Biochemist: The target is a recombinase family protein from Peribacillus, possibly a single domain of it: MLIGYARVSTTGQDLETQWEILEKEGGEKLFVEKVTRTSTKQRAQLYEAIEFAREGDTLVVTEIDRLARSIMDLNKIVHELAEKGVNERFVREDMKFDGSNEENSLQTLLFNI

The starting design is a 67-residue minibinder: SEEEKDRIMARIVARHLVKINRALKRAGKAKRDSVRRFLRSIAKLYKSDEEADEEADELMKIVLAAQ

Predicted structure:
Amino acid sequence: MLIGYARVSTTGQDLETQWEILEKEGGEKLFVEKVTRTSTKQRAQLYEAIEFAREGDTLVVTEIDRLARSIMDLNKIVHELAEKGVNERFVREDMKFDGSNEENSLQTLLFNI
Amino acid sequence: SEEEKDRIMARIVARHLVKINRALKRAGKAKRDSVRRFLRSIAKLYKSDEEADEEADELMKIVLAAQ
Repeated sequence: MLIGYARVSTTGQDLETQWEILEKEGGEKLFVEKVTRTSTKQRAQLYEAIEFAREGDTLVVTEIDRLARSIMDLNKIVHELAEKGVNERFVREDMKFDGSNEENSLQTLLFNI
Repeated sequence: SEEEKDRIMARIVARHLVKINRALKRAGKAKRDSVRRFLRSIAKLYKSDEEADEEADELMKIVLAAQ
């Protein structure tokens, strides 16, 4: 299943753009995080998307900075997705990572021996 | 600091990206562009847009030199 995650401001214009991209990529279920200046740390919808996802599903995001704010933050998110065998796709970067394949997993890349 | 840890992690990511995207030197322009965009997006997590472009170029040199 292709699961989309979008992170937008309250204005909504950015949402329309991300929604079009994620739907065009085949997003079947969309989770939308609306952030404000006081709620920029909230990730409730991201964790709902991770909890919804099952082994073999793909989390699709338009670009990396819509998913994570730092490499450490990205590492935590990728670790949780890898634990469930969930794949990652970043549309703008045109990058795909297999959640269950050690050689093609973002977790392996970020974990470092 | 958190910024220093992120920079160290970004360089580690760049060194290992070659293993994940196999045969990058034989890849077409589109694949190389994708890798550069990925590296720029990583750098943006701790740098400005201008600095991220410079970092991506530097990291791309490292990726292309490693095989």

Where does it sit?

Structural biologist: Its first helix lies against the target's I71, L109 and L110. Its second covers the target's I64, I71, M95 and F97 and hydrogen-bonds to R92 and E93. All structures here, and all judgments of whether binding rises, falls or holds, are computed rather than measured.

Biochemist: The first trial is M9D, in the binder's first helix, where methionine touches the target's I71 and L110. What is the outcome for complex formation?

Structural biologist: It is predicted to be about unaffected, so the starting design remains our baseline, the best so far. Aspartate keeps I71 and trades L110 for I113. New contacts from the binder's H16 to N112 and S34 to D94 may offset placing a charge beside hydrophobic residues.

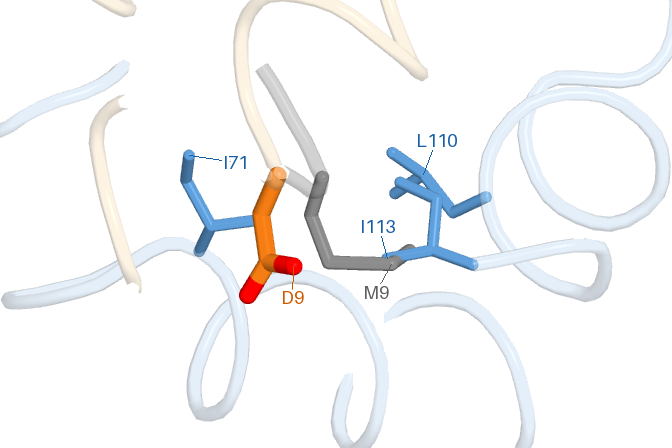
M9D with the target's I71, L110 and I113, showing the old side chain in gray, the new in orange and target residues in blue. Here and below, any dashes link polar atoms that lie close in one sampled model; some don't hold up in repeat predictions, and the text doesn't count them.

Biochemist: Take M9L with I42D and Y46H. All three original residues touch the target's I71, and I42 also meets I64. Harmful or helpful?

Structural biologist: Harmful, by prediction, and no reliable pose emerges. A charge at 42 facing two isoleucines is a plausible cause, but the edits can't be separated.

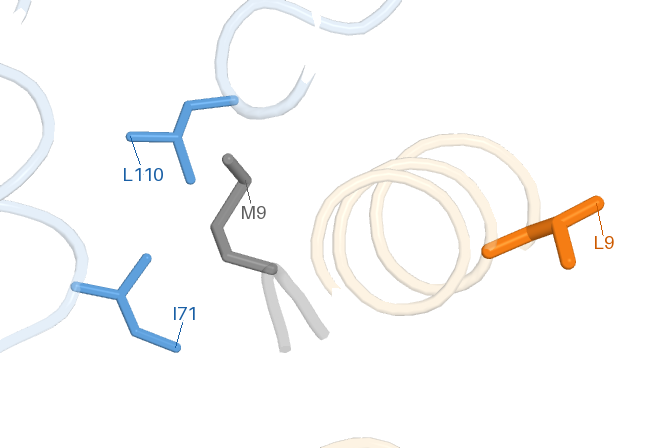
M9L laid onto the earlier design's pose, with the target's I71 and L110.

Biochemist: H16, in the first helix, only grazes the target's L109 and N112. Does H16R compromise recognition?

Structural biologist: No, predicted recognition improves greatly, and this becomes the baseline. Arginine rests on L109 and hydrogen-bonds to the backbone of L109 and F111, while the binder's F38 gains L106 and L109. Its long side chain probably reaches carbonyls that histidine cannot.

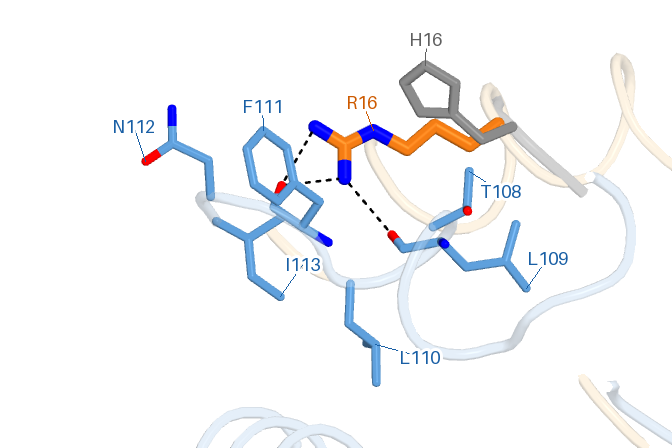
H16R with the target's T108 through I113.

Biochemist: In this baseline M9 touches the target's I71, M72 and I113. M9I: good idea or bad?

Structural biologist: Bad; predicted binding drops. Isoleucine keeps I71 and I113 but loses M72, although the binder's D6 gains I71. The branched residue may lack methionine's flexible reach.

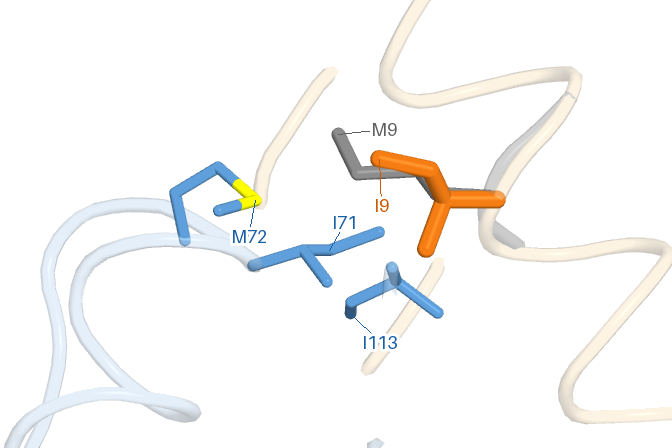
M9I with the target's I71, M72 and I113.

Biochemist: S34, in the second helix, hydrogen-bonds to the target's D94. What does S34N do to complex formation?

Structural biologist: It is predicted to be disfavoured. Asparagine keeps that bond, adds one to D94's backbone and packs against it, so the contacts don't explain the loss.

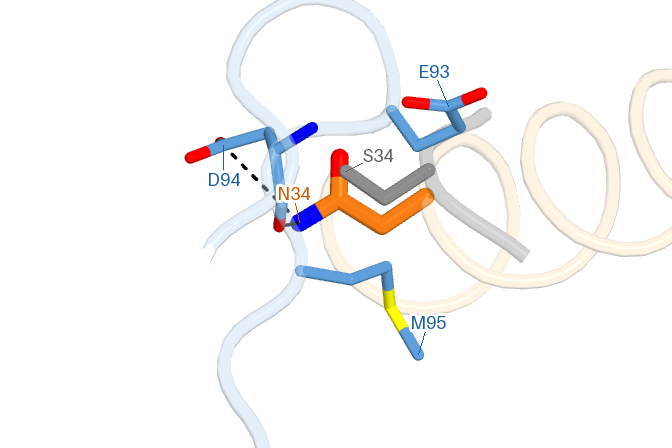
S34N with the target's E93, D94 and M95.

Biochemist: Is M9W, replacing the methionine against I71, M72 and I113, harmful or helpful?

Structural biologist: Harmful in the prediction. As with isoleucine, I71 and I113 remain, D6 gains I71, and M72 is lost. Fit seems to matter more than hydrophobic bulk.

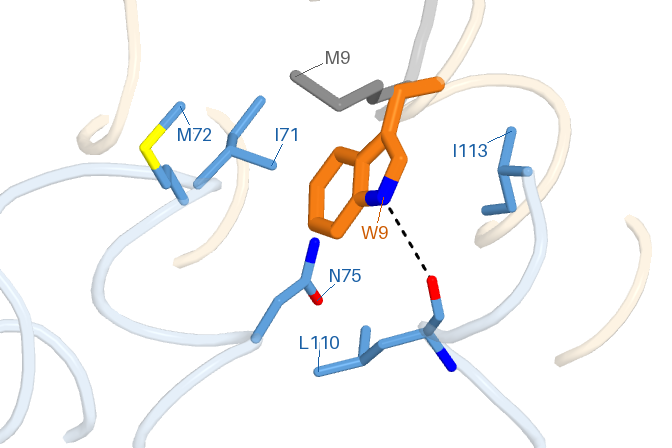
M9W with the target's I71, M72, N75, L110 and I113.

Biochemist: F38, in the second helix, sits among the target's I64, M95, F97, L106 and L109. Does F38M compromise recognition?

Structural biologist: Yes, severely, the prediction says. Methionine picks up E93 but loses L106 and L109. The binder's R16 also loses its backbone bonds, and S34 shifts its bond from D94 to E93's backbone. Phenylalanine's shape probably seats both helices.

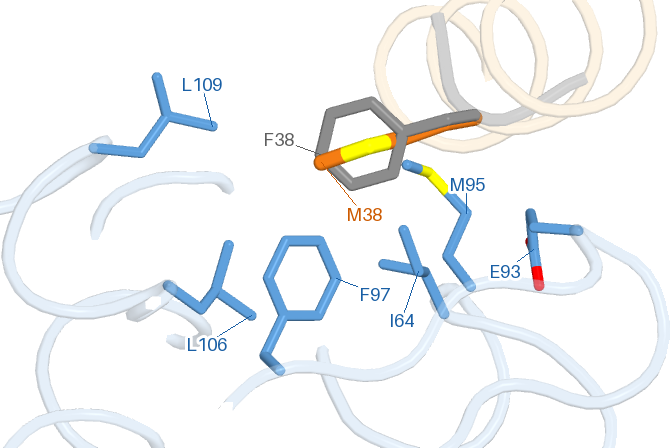
F38M with the target's I64, E93, M95, F97, L106 and L109.

Biochemist: Now M9L, R37M and S41P together. M9 touches I71, M72 and I113; R37 bonds to R92's backbone and touches E93; S41 bonds to E93 and touches I64. Good idea or bad?

Structural biologist: Bad; predicted binding falls sharply, without a dependable pose. Proline could distort the second helix, and both polar side chains are gone, but no single edit can be blamed.

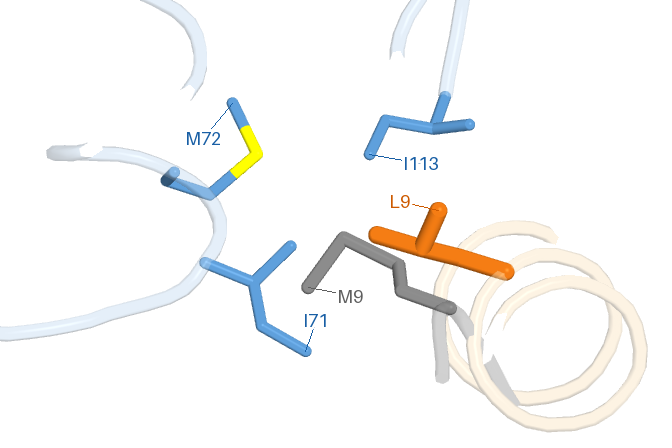
M9L laid onto the earlier design's pose, with the target's I71, M72 and I113.

Biochemist: What about R37W alone, replacing the arginine that bonds to R92's backbone and lies against E93?

Structural biologist: Complex formation is predicted to be disfavoured. Tryptophan touches both residues without the hydrogen bond. The binder's V35 gains M95, while L45 loses I64. This polar edge probably suits a flexible hydrogen-bond donor.

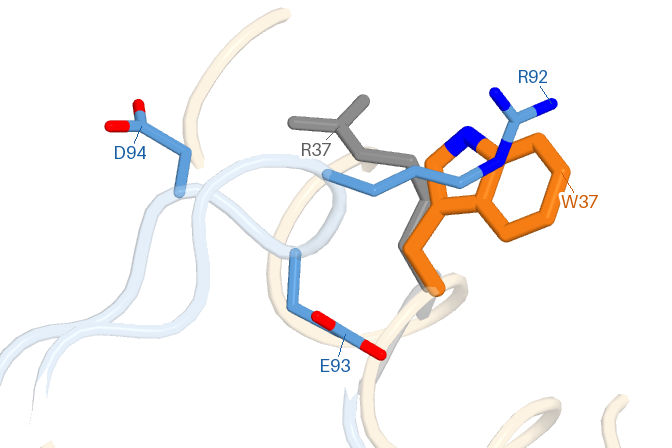
R37W with the target's R92, E93 and D94.

Biochemist: D6, early in the first helix, just brushes the target's I71. Is D6E harmful or helpful?

Structural biologist: Helpful, by prediction, and it joins H16R in the baseline. Glutamate lies against S70 and I71 and hydrogen-bonds to the backbone of I71 and M72, while the binder's I12 gains I113. The extra methylene likely brings the carboxylate within reach of amides at the start of that target helix.

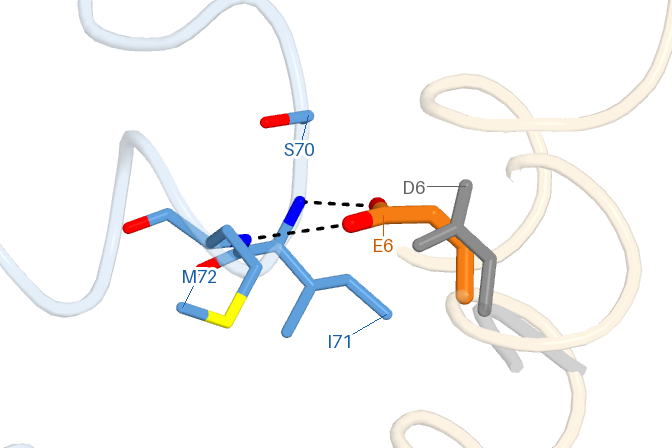
D6E with the target's S70, I71 and M72.

Biochemist: K44, in the second helix, forms a salt bridge with the target's D65. Does K44H compromise recognition?

Structural biologist: Yes, predicted recognition suffers greatly, and no pose is trustworthy. Histidine, shorter and mostly neutral, presumably can't maintain that bridge.

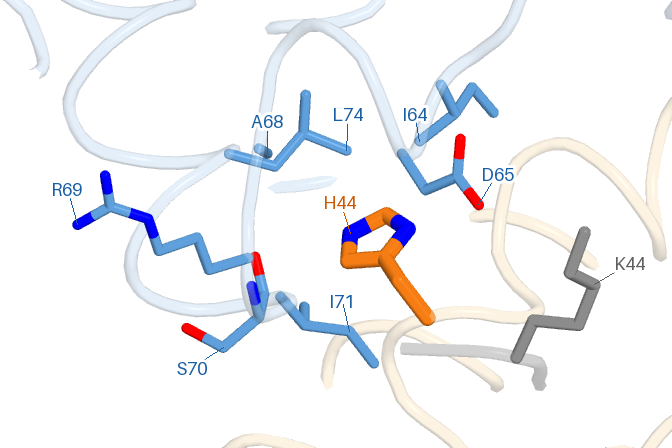
K44H laid onto the earlier design's pose, with target residues including I64, D65 and R69.

Biochemist: F38Y adds a hydroxyl to the ring among I64, M95, F97, L106 and L109. Good idea or bad?

Structural biologist: Bad; expected binding drops steeply. Tyrosine loses L106 and L109, as methionine does, and the binder's V13 loses L109. The pocket appears to need phenylalanine's particular shape and nonpolar tip.

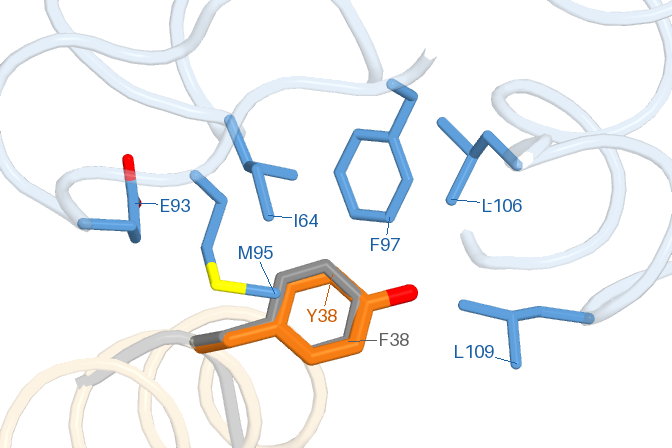
F38Y with the target's I64, E93, M95, F97, L106 and L109.

Biochemist: Consider R16N, R37K and F38E. R16 bonds to the backbone of L109 and F111, R37 here touches E93, and F38 fills that pocket. What happens to complex formation?

Structural biologist: It is predicted to be strongly disfavoured, with no credible pose. Burying a charge at 38 or shortening residue 16 could each hurt, but their effects aren't separated.

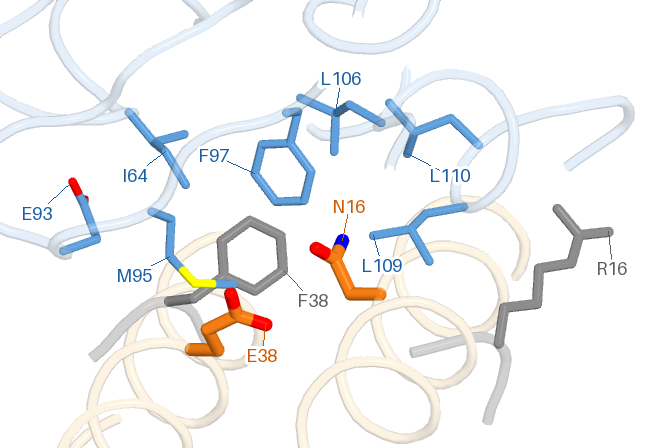
F38E and R16N laid onto the earlier design's pose, with target residues including I64, F97 and L109.

Biochemist: N21Q, R22K and Q67E change loop residues with no lasting target contact. Harmful or helpful?

Structural biologist: Helpful, the prediction says, and all three enter the baseline. Q21 skims the target's M95, while K22 and E67 still make no stable contact. That hardly explains the gain, and none can be credited individually.

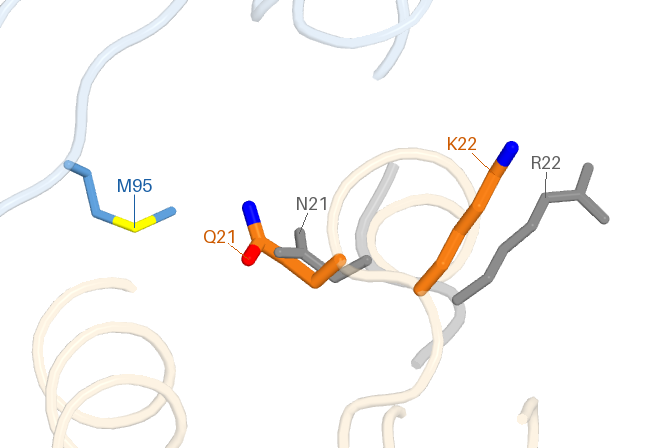
N21Q and R22K with the target's M95.

Biochemist: R16H restores histidine where arginine bonds to the backbone of L109 and F111. Is recognition compromised?

Structural biologist: Yes, heavily, by prediction. Histidine only grazes L109, the bonds vanish, and the binder's F38 loses L106. This reversal supports the inference that arginine's reach anchors the helix.

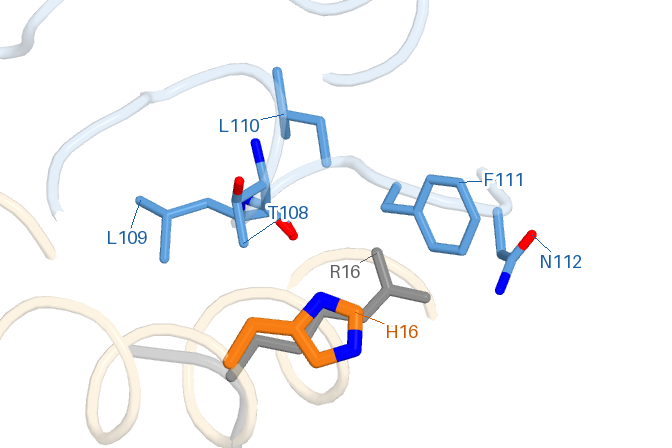
R16H with the target's T108 through N112.

Biochemist: Next come E3K, K5R and I20V, in the first helix. Only I20 holds target contacts, with F97, E103, N104 and L109. Good idea or bad?

Structural biologist: Neither; predicted binding holds about steady, and the baseline stays. Valine trades E103 for T108, while K3 and R5 remain uninvolved. Keeping F97, N104 and L109 may be enough.

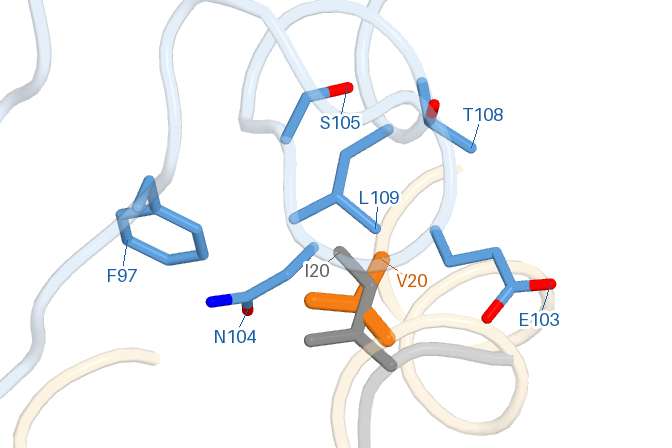
I20V with target residues including F97, E103, N104, T108 and L109.

Biochemist: V13, in the first helix, rests on the target's L109. What does V13I do to complex formation?

Structural biologist: It is predicted to be disfavoured. Isoleucine touches I71, L110 and I113 instead. The larger side chain may crowd the interface, though the contacts alone don't establish that.

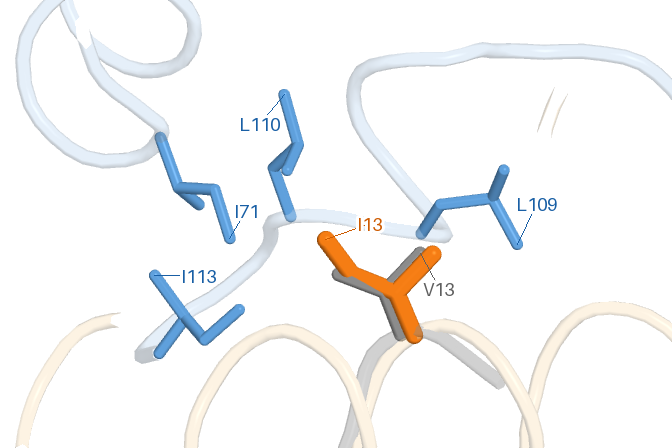
V13I with the target's I71, L109, L110 and I113.

Biochemist: Combine M9D, V13I and I20V. M9 touches I71, M72 and I113; V13 touches L109; I20 meets F97, E103, N104 and L109. Harmful or helpful?

Structural biologist: Harmful, as modelled. D9 loses M72, I13 keeps L109 while adding I71, L110 and I113, and V20 again trades E103 for T108. The binder's Q21 gains a bond to N104, and S34 packs against D94. The decline matches V13I alone in direction, though the other edits may contribute.

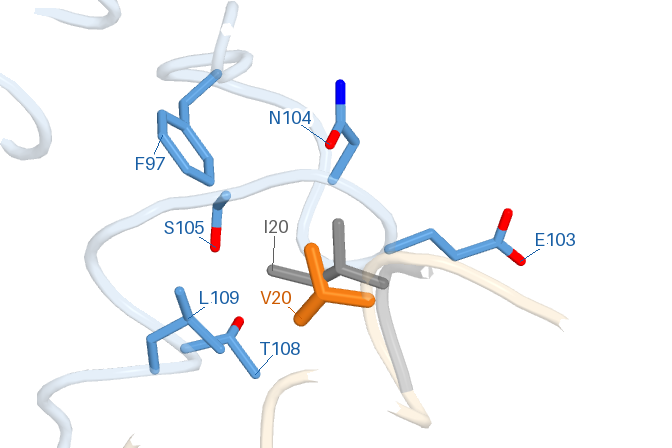
I20V with target residues including F97, N104, T108 and L109.

Biochemist: Which design is best overall?

Structural biologist: The one carrying D6E, H16R, N21Q, R22K and Q67E, which has a confidently modelled interface and is predicted to bind far better than the start: SEEEKERIMARIVARRLVKIQKALKRAGKAKRDSVRRFLRSIAKLYKSDEEADEEADELMKIVLAAE

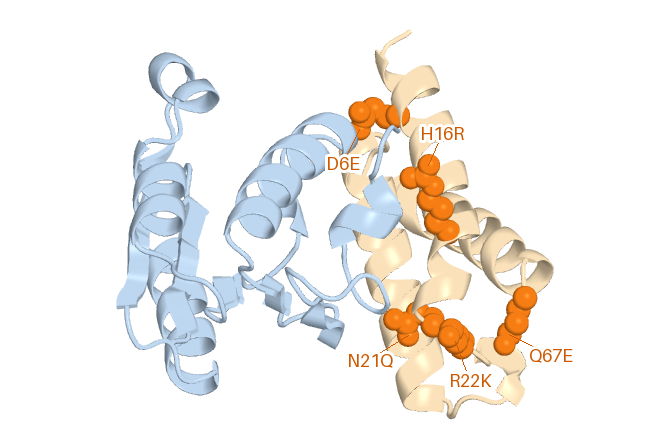
The final complex, with the target pale blue, the binder pale orange and side chains that differ from the start as orange spheres.

Biochemist: What does this target want from a binder?

Structural biologist: The predictions favour a closely fitted hydrophobic core with polar anchors around it. The core has phenylalanine at binder position 38, methionine at 9 and valine at 13, with I42, L45 and Y46 covering the target's I71. Long side chains reach the target's backbone: arginine at 16 for L109 and F111, glutamate at 6 for I71 and M72. Lysine at 44 pairs with D65, arginine at 37 meets R92 and E93, and serines at 34 and 41 bond to D94 and E93.

The predictions argue against shortening those long anchors, replacing F38 even with tyrosine, or adding bulk at 9, 13, 34 or 37. Charge in the core and proline in the second helix look risky, though that evidence comes from combined edits.